Designing a small binder for a putative thioesterase domain

How does a protein grip a surface crowded with arginines and polar amides? Such groups are comfortable in water, and a binder must repay them for any water it displaces. This is the problem posed by a site spanning helix and strands on a putative thioesterase domain-containing protein from Bacteriovoracales.

Target sequence: MKKISEQYKRDLLESIPVVSGMKLEIKTVEDQKIVLKAPLSKNINYEGTAFGGSINTLAILSCYLLTHHTMKVHNIDFKSLVIQNSEIDYLMPVDSDFEAIAEIDEASVNNFIQSLKRRKVGRLNVHSKIMVGDSVRASFKGRFVATL

The starting binder is a helical protein of 94 residues: HGLTPEEVIDREFERMREVVAERGLTSFEEHMDVLDEVANELYQWSWELEFETEEEKAAYREASMAKAAEVFRALGSSEEEVAEAANWVRVELS

Predicted starting complex, target first:
């Protein structure tokens, strides 16, 4: 858990250097759930709330990482993992340190893994919520495509 | 595009029947390979159809599931396999 989180964070920062300024942390890594967090102070806009780009980025990264983790726990190496489509609804201002909670259900995982194994291409719809405490501040949906 | 959701669903599954027949696909697993591509097309169409409400999206999903069940029954799939095909579409359009 702790060791895989450190590896994931290192890999993210090496692959996407611009994200380093967000000062994100990986709070939780579970088979069907990933939680990322970011401080408001490093992701602030001129209005004193979180920058919409940082909000969206944290949501995307939580879903991306969950998709990557899903393949890793199923021992699948891949050539590419890209986002096909995404949608974010900004529901309320993010006025404090915030988290992205990505979750996925077993049926979606099973379809994804089966497609990857049979057809070498898999597609996964992943959802994430941006949280301040117990309050949902944004809702994200993304569809990711992995190719072996 | 000018197509209704029902017309999109009918056309995509007619394409599936054509592919299955042209390639001589007889097994459930082969049929599911084609269904996976159909489900992806239905997903992409959901963006083109520009649904205004979650209720409209849900209706499209339910109709797509029902059509998948209909097609798989016609291909000779068992009721368990038919349910699996419908569930595949449900998950892909979630």
């Amino acid at each position: 858990m702790k060791k895989i989180s450190e590896q994931y964070k290192r890999d993210l920062l090496e692959s996407i250097p611009v994200v380093s300024g967000m000062k994100l942390e990986i709070k939780t890594v579970e088979d069907q759930k990933i939680v990322l967090k970011a401080p408001l102070s490093k992701n602030i806009n001129y209005e004193g709330t979180a920058f919409g780009g940082s909000i969206n980025t944290l949501a995307i990264l939580s879903c991306y990482l969950l998709t990557h983790h899903t393949m890793k726990v199923h021992n699948i190496d891949f050539k590419s993992l890209v986002i096909q489509n995404s949608e974010i609804d900004y529901l309320m201002p993010v006025d404090s340190d915030f988290e992205a909670i990505a979750e996925i259900d077993e049926a979606s995982v099973n379809n994804f893994i089966q497609s990857l194994k049979r057809r070498k291409v898999g597609r996964l719809n992943v959802h994430s919520k941006i949280m301040v405490g117990d309050s949902v501040r944004a809702s994200f949906k993304g569809r990711f495509v992995a190719t072996l | 595009h000018g197509l209704t959701p029902e017309e999109v669903i009918d056309r995509e599954f007619e394409r599936m029947r054509e592919v299955v027949a042209e390639r001589g696909l007889t097994s459930f697993e082969e049929h599911m390979d084609v269904l996976d591509e159909v489900a992806n097309e239905l997903y992409q169409w959901s963006w083109e159809l520009e649904f205004e409400t979650e209720e409209e999206k849900a209706a499209y999903r339910e109709a797509s599931m029902a059509k998948a069940a209909e097609v798989f029954r016609a291909l000779g799939s068992s009721e368990e396999e038919v349910a699996e095909a419908a569930n595949w579409v449900r998950v892909e359009l979630s």

All structures here are computed, and the effect of each change is inferred from those predictions, not measured. Each design is compared with the reference, the best so far. Replaced residues always belong to the binder, and the residues they touch to the target.

Do M32->F, W47->M, E54->D and E92->A improve binding, or are they a liability? M32 and E54 have no steady contact, and W47 rests against N85. E92, on helix 4, hydrogen-bonds to N111, makes a backbone hydrogen bond with N125 and forms a salt bridge with R143.

Result: A large predicted liability. No reliable bound structure emerges. Losing the E92 carboxylate is a plausible cause, but the replacements cannot be separated.

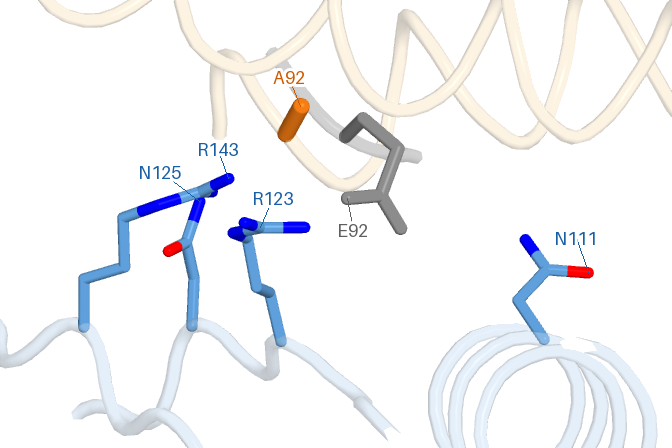
E92->A near target N111, R123, N125 and R143, with the old side chain gray, the new one orange and target residues blue. Here and below, any dashes link polar atoms that lie close in one sampled model; some don't hold up in repeat predictions, and the text doesn't count them.

Is E37->D a downgrade from the reference? E37, on helix 2, only grazes R123.

Result: No, a predicted upgrade, and the new reference. D37 forms a salt bridge with R119, and binder W47 gains contact with E87. The shorter side chain probably positions the same charge more favorably.

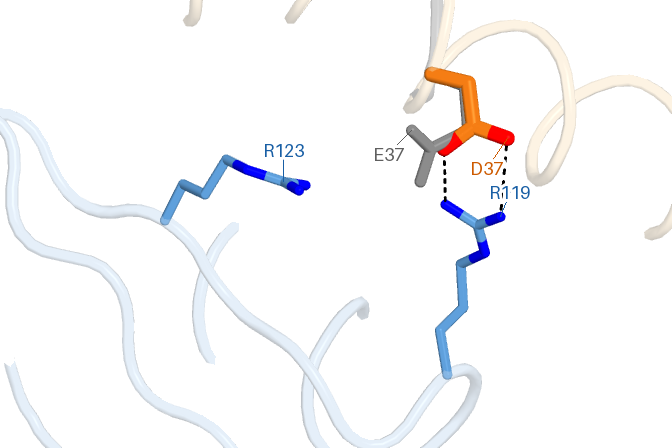
E37->D with target R119 and R123.

Are E30->L and W47->Y, both on helix 2, positive, negative or null for affinity? E30 has no steady partner, while W47 lies against N85 and E87.

Result: Positive, the prediction says, and both carry forward. Y47 keeps that packing and hydrogen-bonds to both residues, while L30 just brushes R118. A ring tipped with a hydroxyl plausibly suits this polar strand, though its contribution is not isolated.

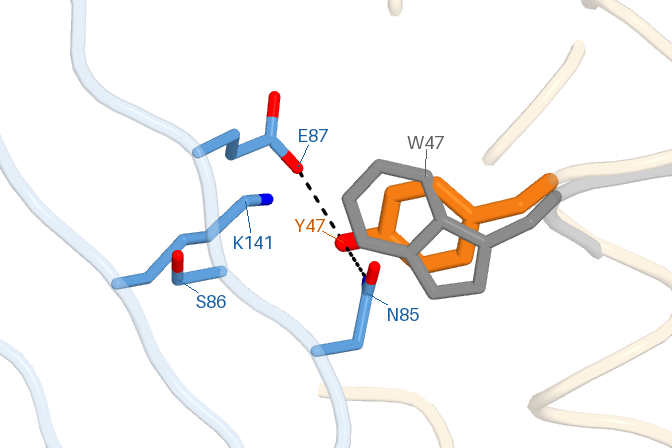
W47->Y with target N85, S86, E87 and K141.

What is the call on E14->A, H31->K, N40->D and Q44->R: keep, cut or indifferent? E14 and H31 make no lasting contact. On helix 2, N40 hydrogen-bonds to R123 and R143 and leans on R123, while Q44 grazes Q84.

Result: Keep; predicted binding improves, and all four enter the reference. D40 forms salt bridges with both arginines and a hydrogen bond to Q84. A14 and K31 find no partner, and R44 only grazes Q84, so the new negative charge is the likeliest explanation.

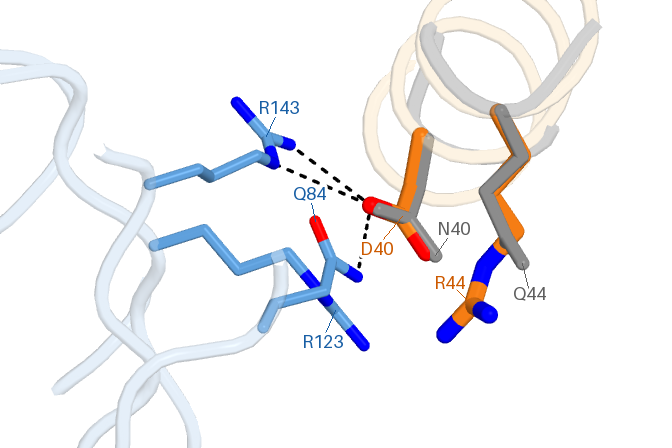
N40->D and Q44->R with target Q84, R123 and R143.

Do W88->F and E92->Q help or hinder? On helix 4, W88 packs against N111 and Q114, and E92 links N111, N125 and R143.

Result: They hinder predicted binding. F88 reaches only N111. Q92 keeps the backbone bond with N125, but loses its bond to N111 and holds R143 by a hydrogen bond instead of a salt bridge. The smaller ring, the lost charge or both may be responsible.

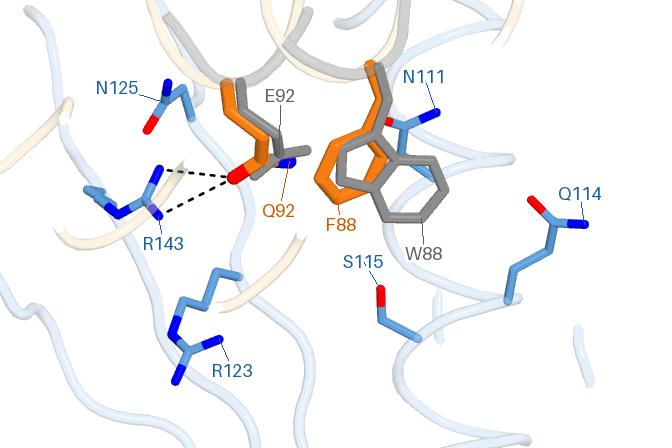
E92->Q and W88->F with target N111, Q114, S115, R123, N125 and R143.

Should M65->R with E92->Y count as a downgrade? M65, on helix 3, has no steady contact, whereas E92 pairs with R143 and bonds to N111 and N125.

Result: Yes, a steep predicted downgrade, with no dependable placement on the target. Tyrosine is bulky and uncharged, so it probably substitutes poorly here, although R65 may contribute.

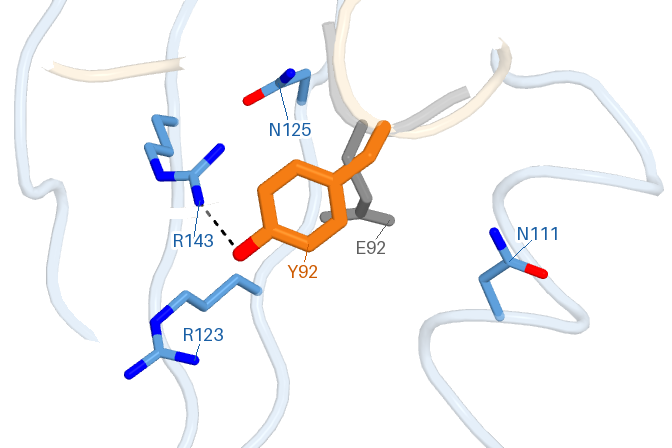
E92->Y with target N111, R123, N125 and R143.

How do E29->F and E92->A rate for affinity? E29, on helix 2, skims R118, and E92 has its usual partners, N111, N125 and R143.

Result: Strongly negative in the prediction, which again finds no convincing complex. Alanine at 92 has now fared badly in different company, strengthening the suspicion that the glutamate matters.

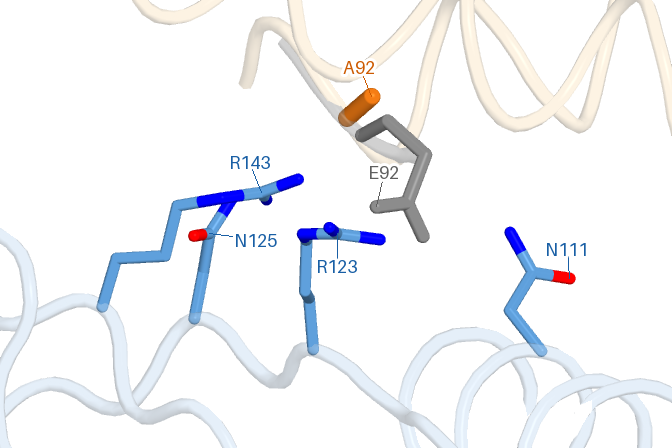
E92->A, laid onto the earlier design's pose, with target N111, R123, N125 and R143.

Do we keep or cut E29->W, L30->W, D40->G and Y43->W, all on helix 2? E29 and L30 brush R118. D40 engages Q84, R123 and R143, while Y43 hydrogen-bonds to N85 and packs against N85 and R143.

Result: Cut; predicted binding falls sharply, and the binder's position becomes uncertain. Glycine removes a charge and tends to weaken helices, and the tryptophans may crowd the interface.

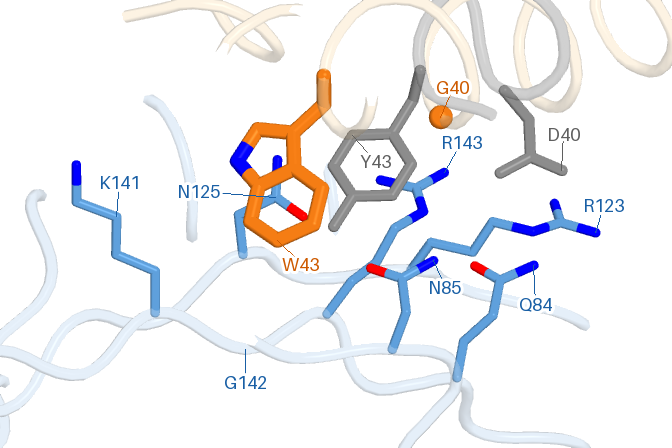
Y43->W and D40->G with target Q84, N85, R123, N125, K141, G142 and R143.

Are D40->T and Y47->M an improvement or a liability? D40 bridges R123 and R143 and bonds to Q84. Y47 covers N85 and E87, hydrogen-bonding to the latter.

Result: A predicted liability. T40 merely rests on R123, and M47 hardly reaches N85. Binder Y43 also loses its packing on N85, and E92 its bond to N111. Neither newcomer seems able to supply the polar interactions it displaces.

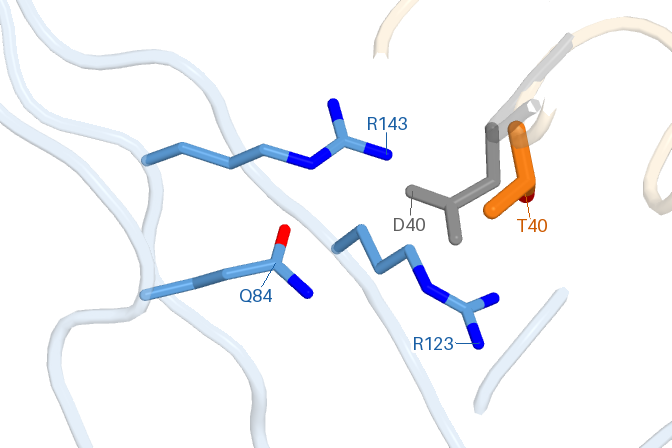
D40->T with target Q84, R123 and R143.

Is a design with E29->Y, L30->E, D40->T and R44->S a step down? E29 and L30 lightly touch R118, R44 grazes Q84, and D40 holds Q84, R123 and R143.

Result: Yes, a predicted step down. Y29 skims Q114 and R118, E30 skims R118, and S44 has no steady partner. T40 again retains only packing on R123, and binder E92 lets go of N111. The missing salt bridges at 40 are the likeliest cost.

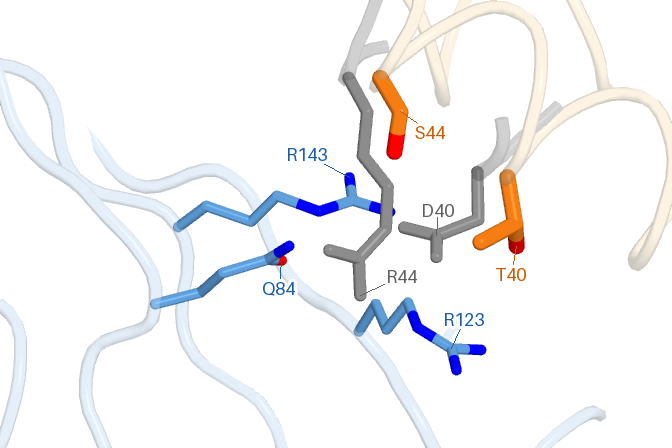
D40->T and R44->S with target Q84, R123 and R143.

Positive, negative or null for E29->D with E92->Y? E29 sits at the edge of R118, while E92 engages N111, N125 and R143.

Result: Strongly negative by prediction, with no trustworthy bound arrangement. The replacement at 29 is conservative, so suspicion falls mainly on Y92.

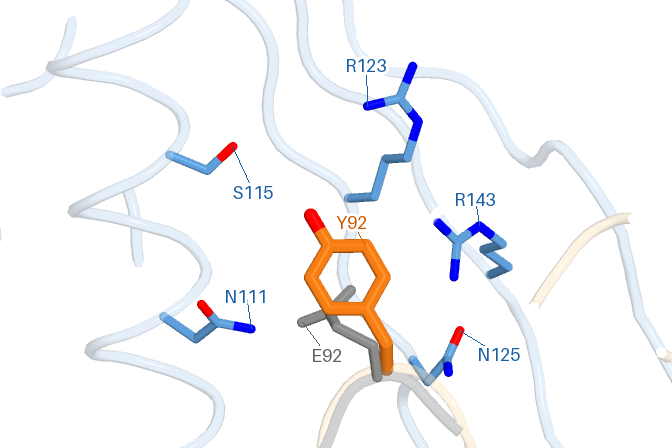
E92->Y with target N111, S115, R123, N125 and R143.

What is the call on D33->Y and E92->T? D33, on helix 2, forms a salt bridge with R118 and meets R119 through packing and a backbone hydrogen bond. E92 ties together N111, N125 and R143.

Result: Cut; predicted binding is far worse. Y33 only lies against both arginines, and T92 keeps just the backbone bond with N125. Binder D36 gains a salt bridge with R118 and packing on R119, but D40 releases Q84 and S94 releases N125. Removing two acids from this basic surface probably outweighs the gains.

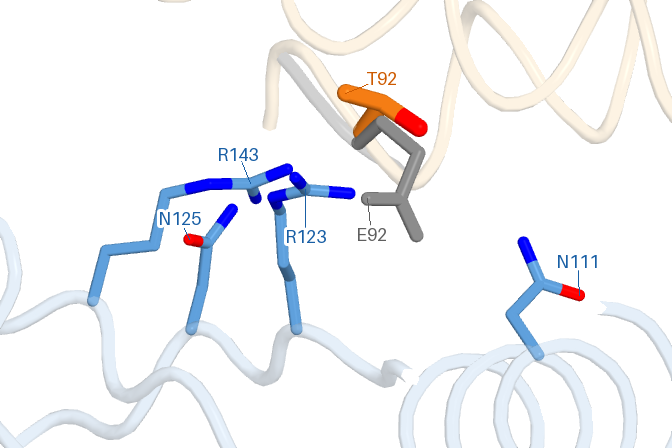
E92->T with target N111, R123, N125 and R143.

Do Y47->E and V91->I strengthen binding or weaken it? Y47 packs on N85 and E87 and bonds to E87. V91, on helix 4, nestles against A107, S108 and N111.

Result: They weaken predicted binding greatly. I91 keeps valine's partners. E47 still touches N85 but brings negative charge close to E87, so repulsion is the more evident explanation.

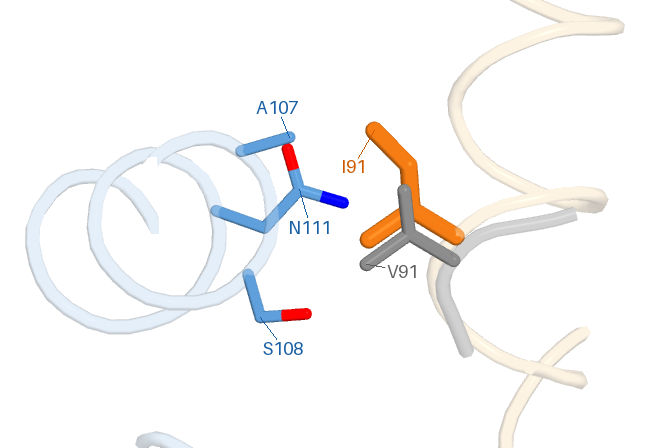
V91->I with target A107, S108 and N111.

Is V91->L alone a downgrade? V91 sits against A107, S108 and N111 on the target's helix.

Result: Yes, a predicted downgrade. L91 touches only A107, and binder E92 loses its bond to N111. Leucine branches farther from the backbone than valine or isoleucine, which may explain why it alone misses S108 and N111.

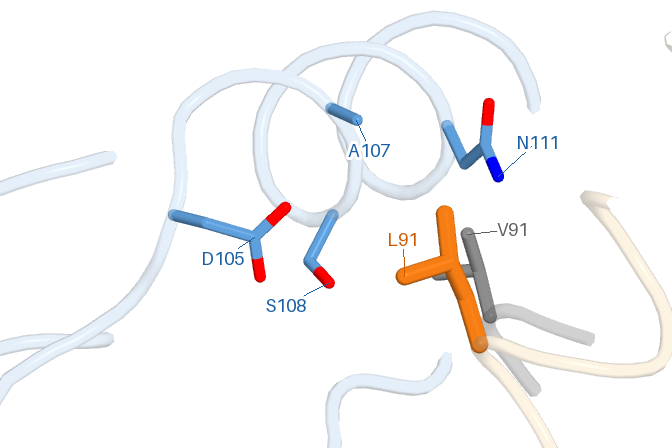
V91->L with target D105, A107, S108 and N111.

How does W88->Y rate for affinity? W88 spans N111 and Q114.

Result: Strongly negative, according to the prediction. Like phenylalanine, Y88 reaches N111 but not Q114, and new packing of binder E29 on R118 does not compensate. Tryptophan's breadth seems important, though the contacts do not explain why this design suffers more than the one containing F88.

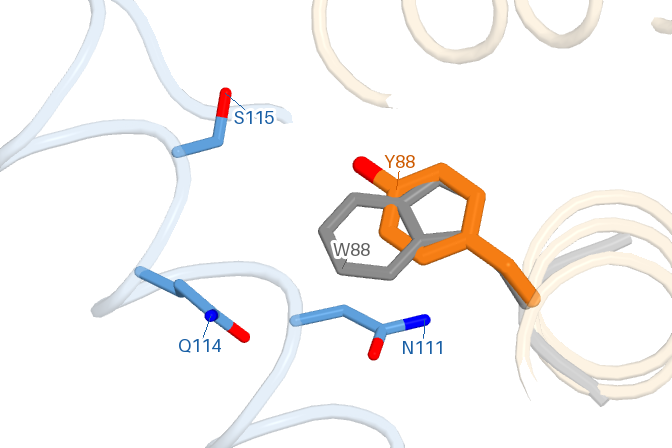
W88->Y with target N111, Q114 and S115.

Keep, cut or indifferent for R23->E, D37->E, R44->E and S94->N? R23, on helix 1, has no steady contact. D37 pairs with R119, R44 grazes Q84, and the terminal S94 makes a backbone hydrogen bond with N125.

Result: Cut; predicted binding worsens. E23 finds no partner, E37 retains the salt bridge and packs on R119, and E44 bonds to Q84. Binder D33 and D36 gain packing on R118 and R119, respectively. However, N94 only brushes N125, binder D40 loses Q84, and Y43 loses its packing on N85. With such mixed changes, no single cause stands out.

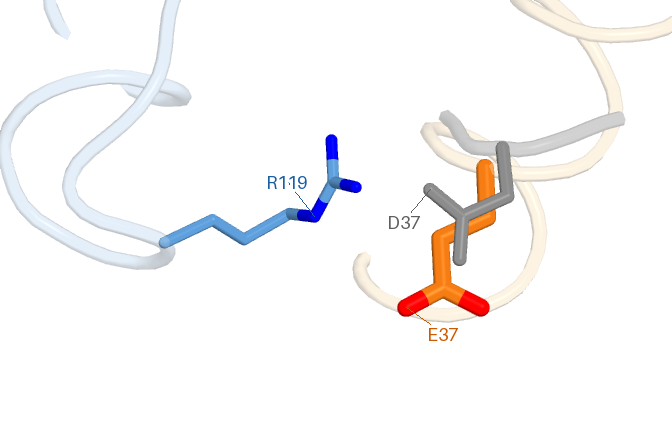
D37->E with target R119.

The best design overall carries E14->A, E30->L, H31->K, E37->D, N40->D, Q44->R and W47->Y. Its interface is confidently modelled, and it is predicted to bind far better than the start.

Final sequence: HGLTPEEVIDREFARMREVVAERGLTSFELKMDVLDDVADELYRWSYELEFETEEEKAAYREASMAKAAEVFRALGSSEEEVAEAANWVRVELS

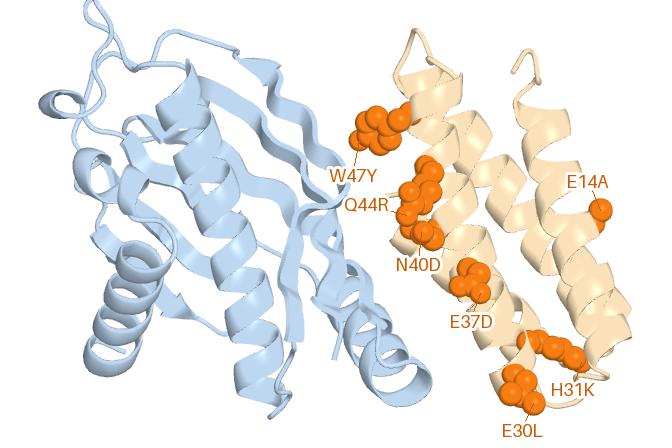
The final complex, with the target pale blue, the binder pale orange and side chains that differ from the start as orange spheres.

What, then, does this target want? The predictions favor acids facing its arginines: binder D33, D36 and D37 toward target R118 and R119, D40 between R123 and R143, and E92 beside R143 and N111. Every design lacking the acid at 40 or 92 after it is in place fares worse, though always alongside other replacements. They also favor tyrosines at binder positions 43 and 47 over the strand bearing N85 and E87, a broad tryptophan at 88 and a compact valine at 91 against the target's helix, and S94 bonded through the backbone to N125. They disfavor smaller rings at 88, leucine at 91 and, probably, an acid at 47, where the target's own E87 makes added negative charge unwelcome.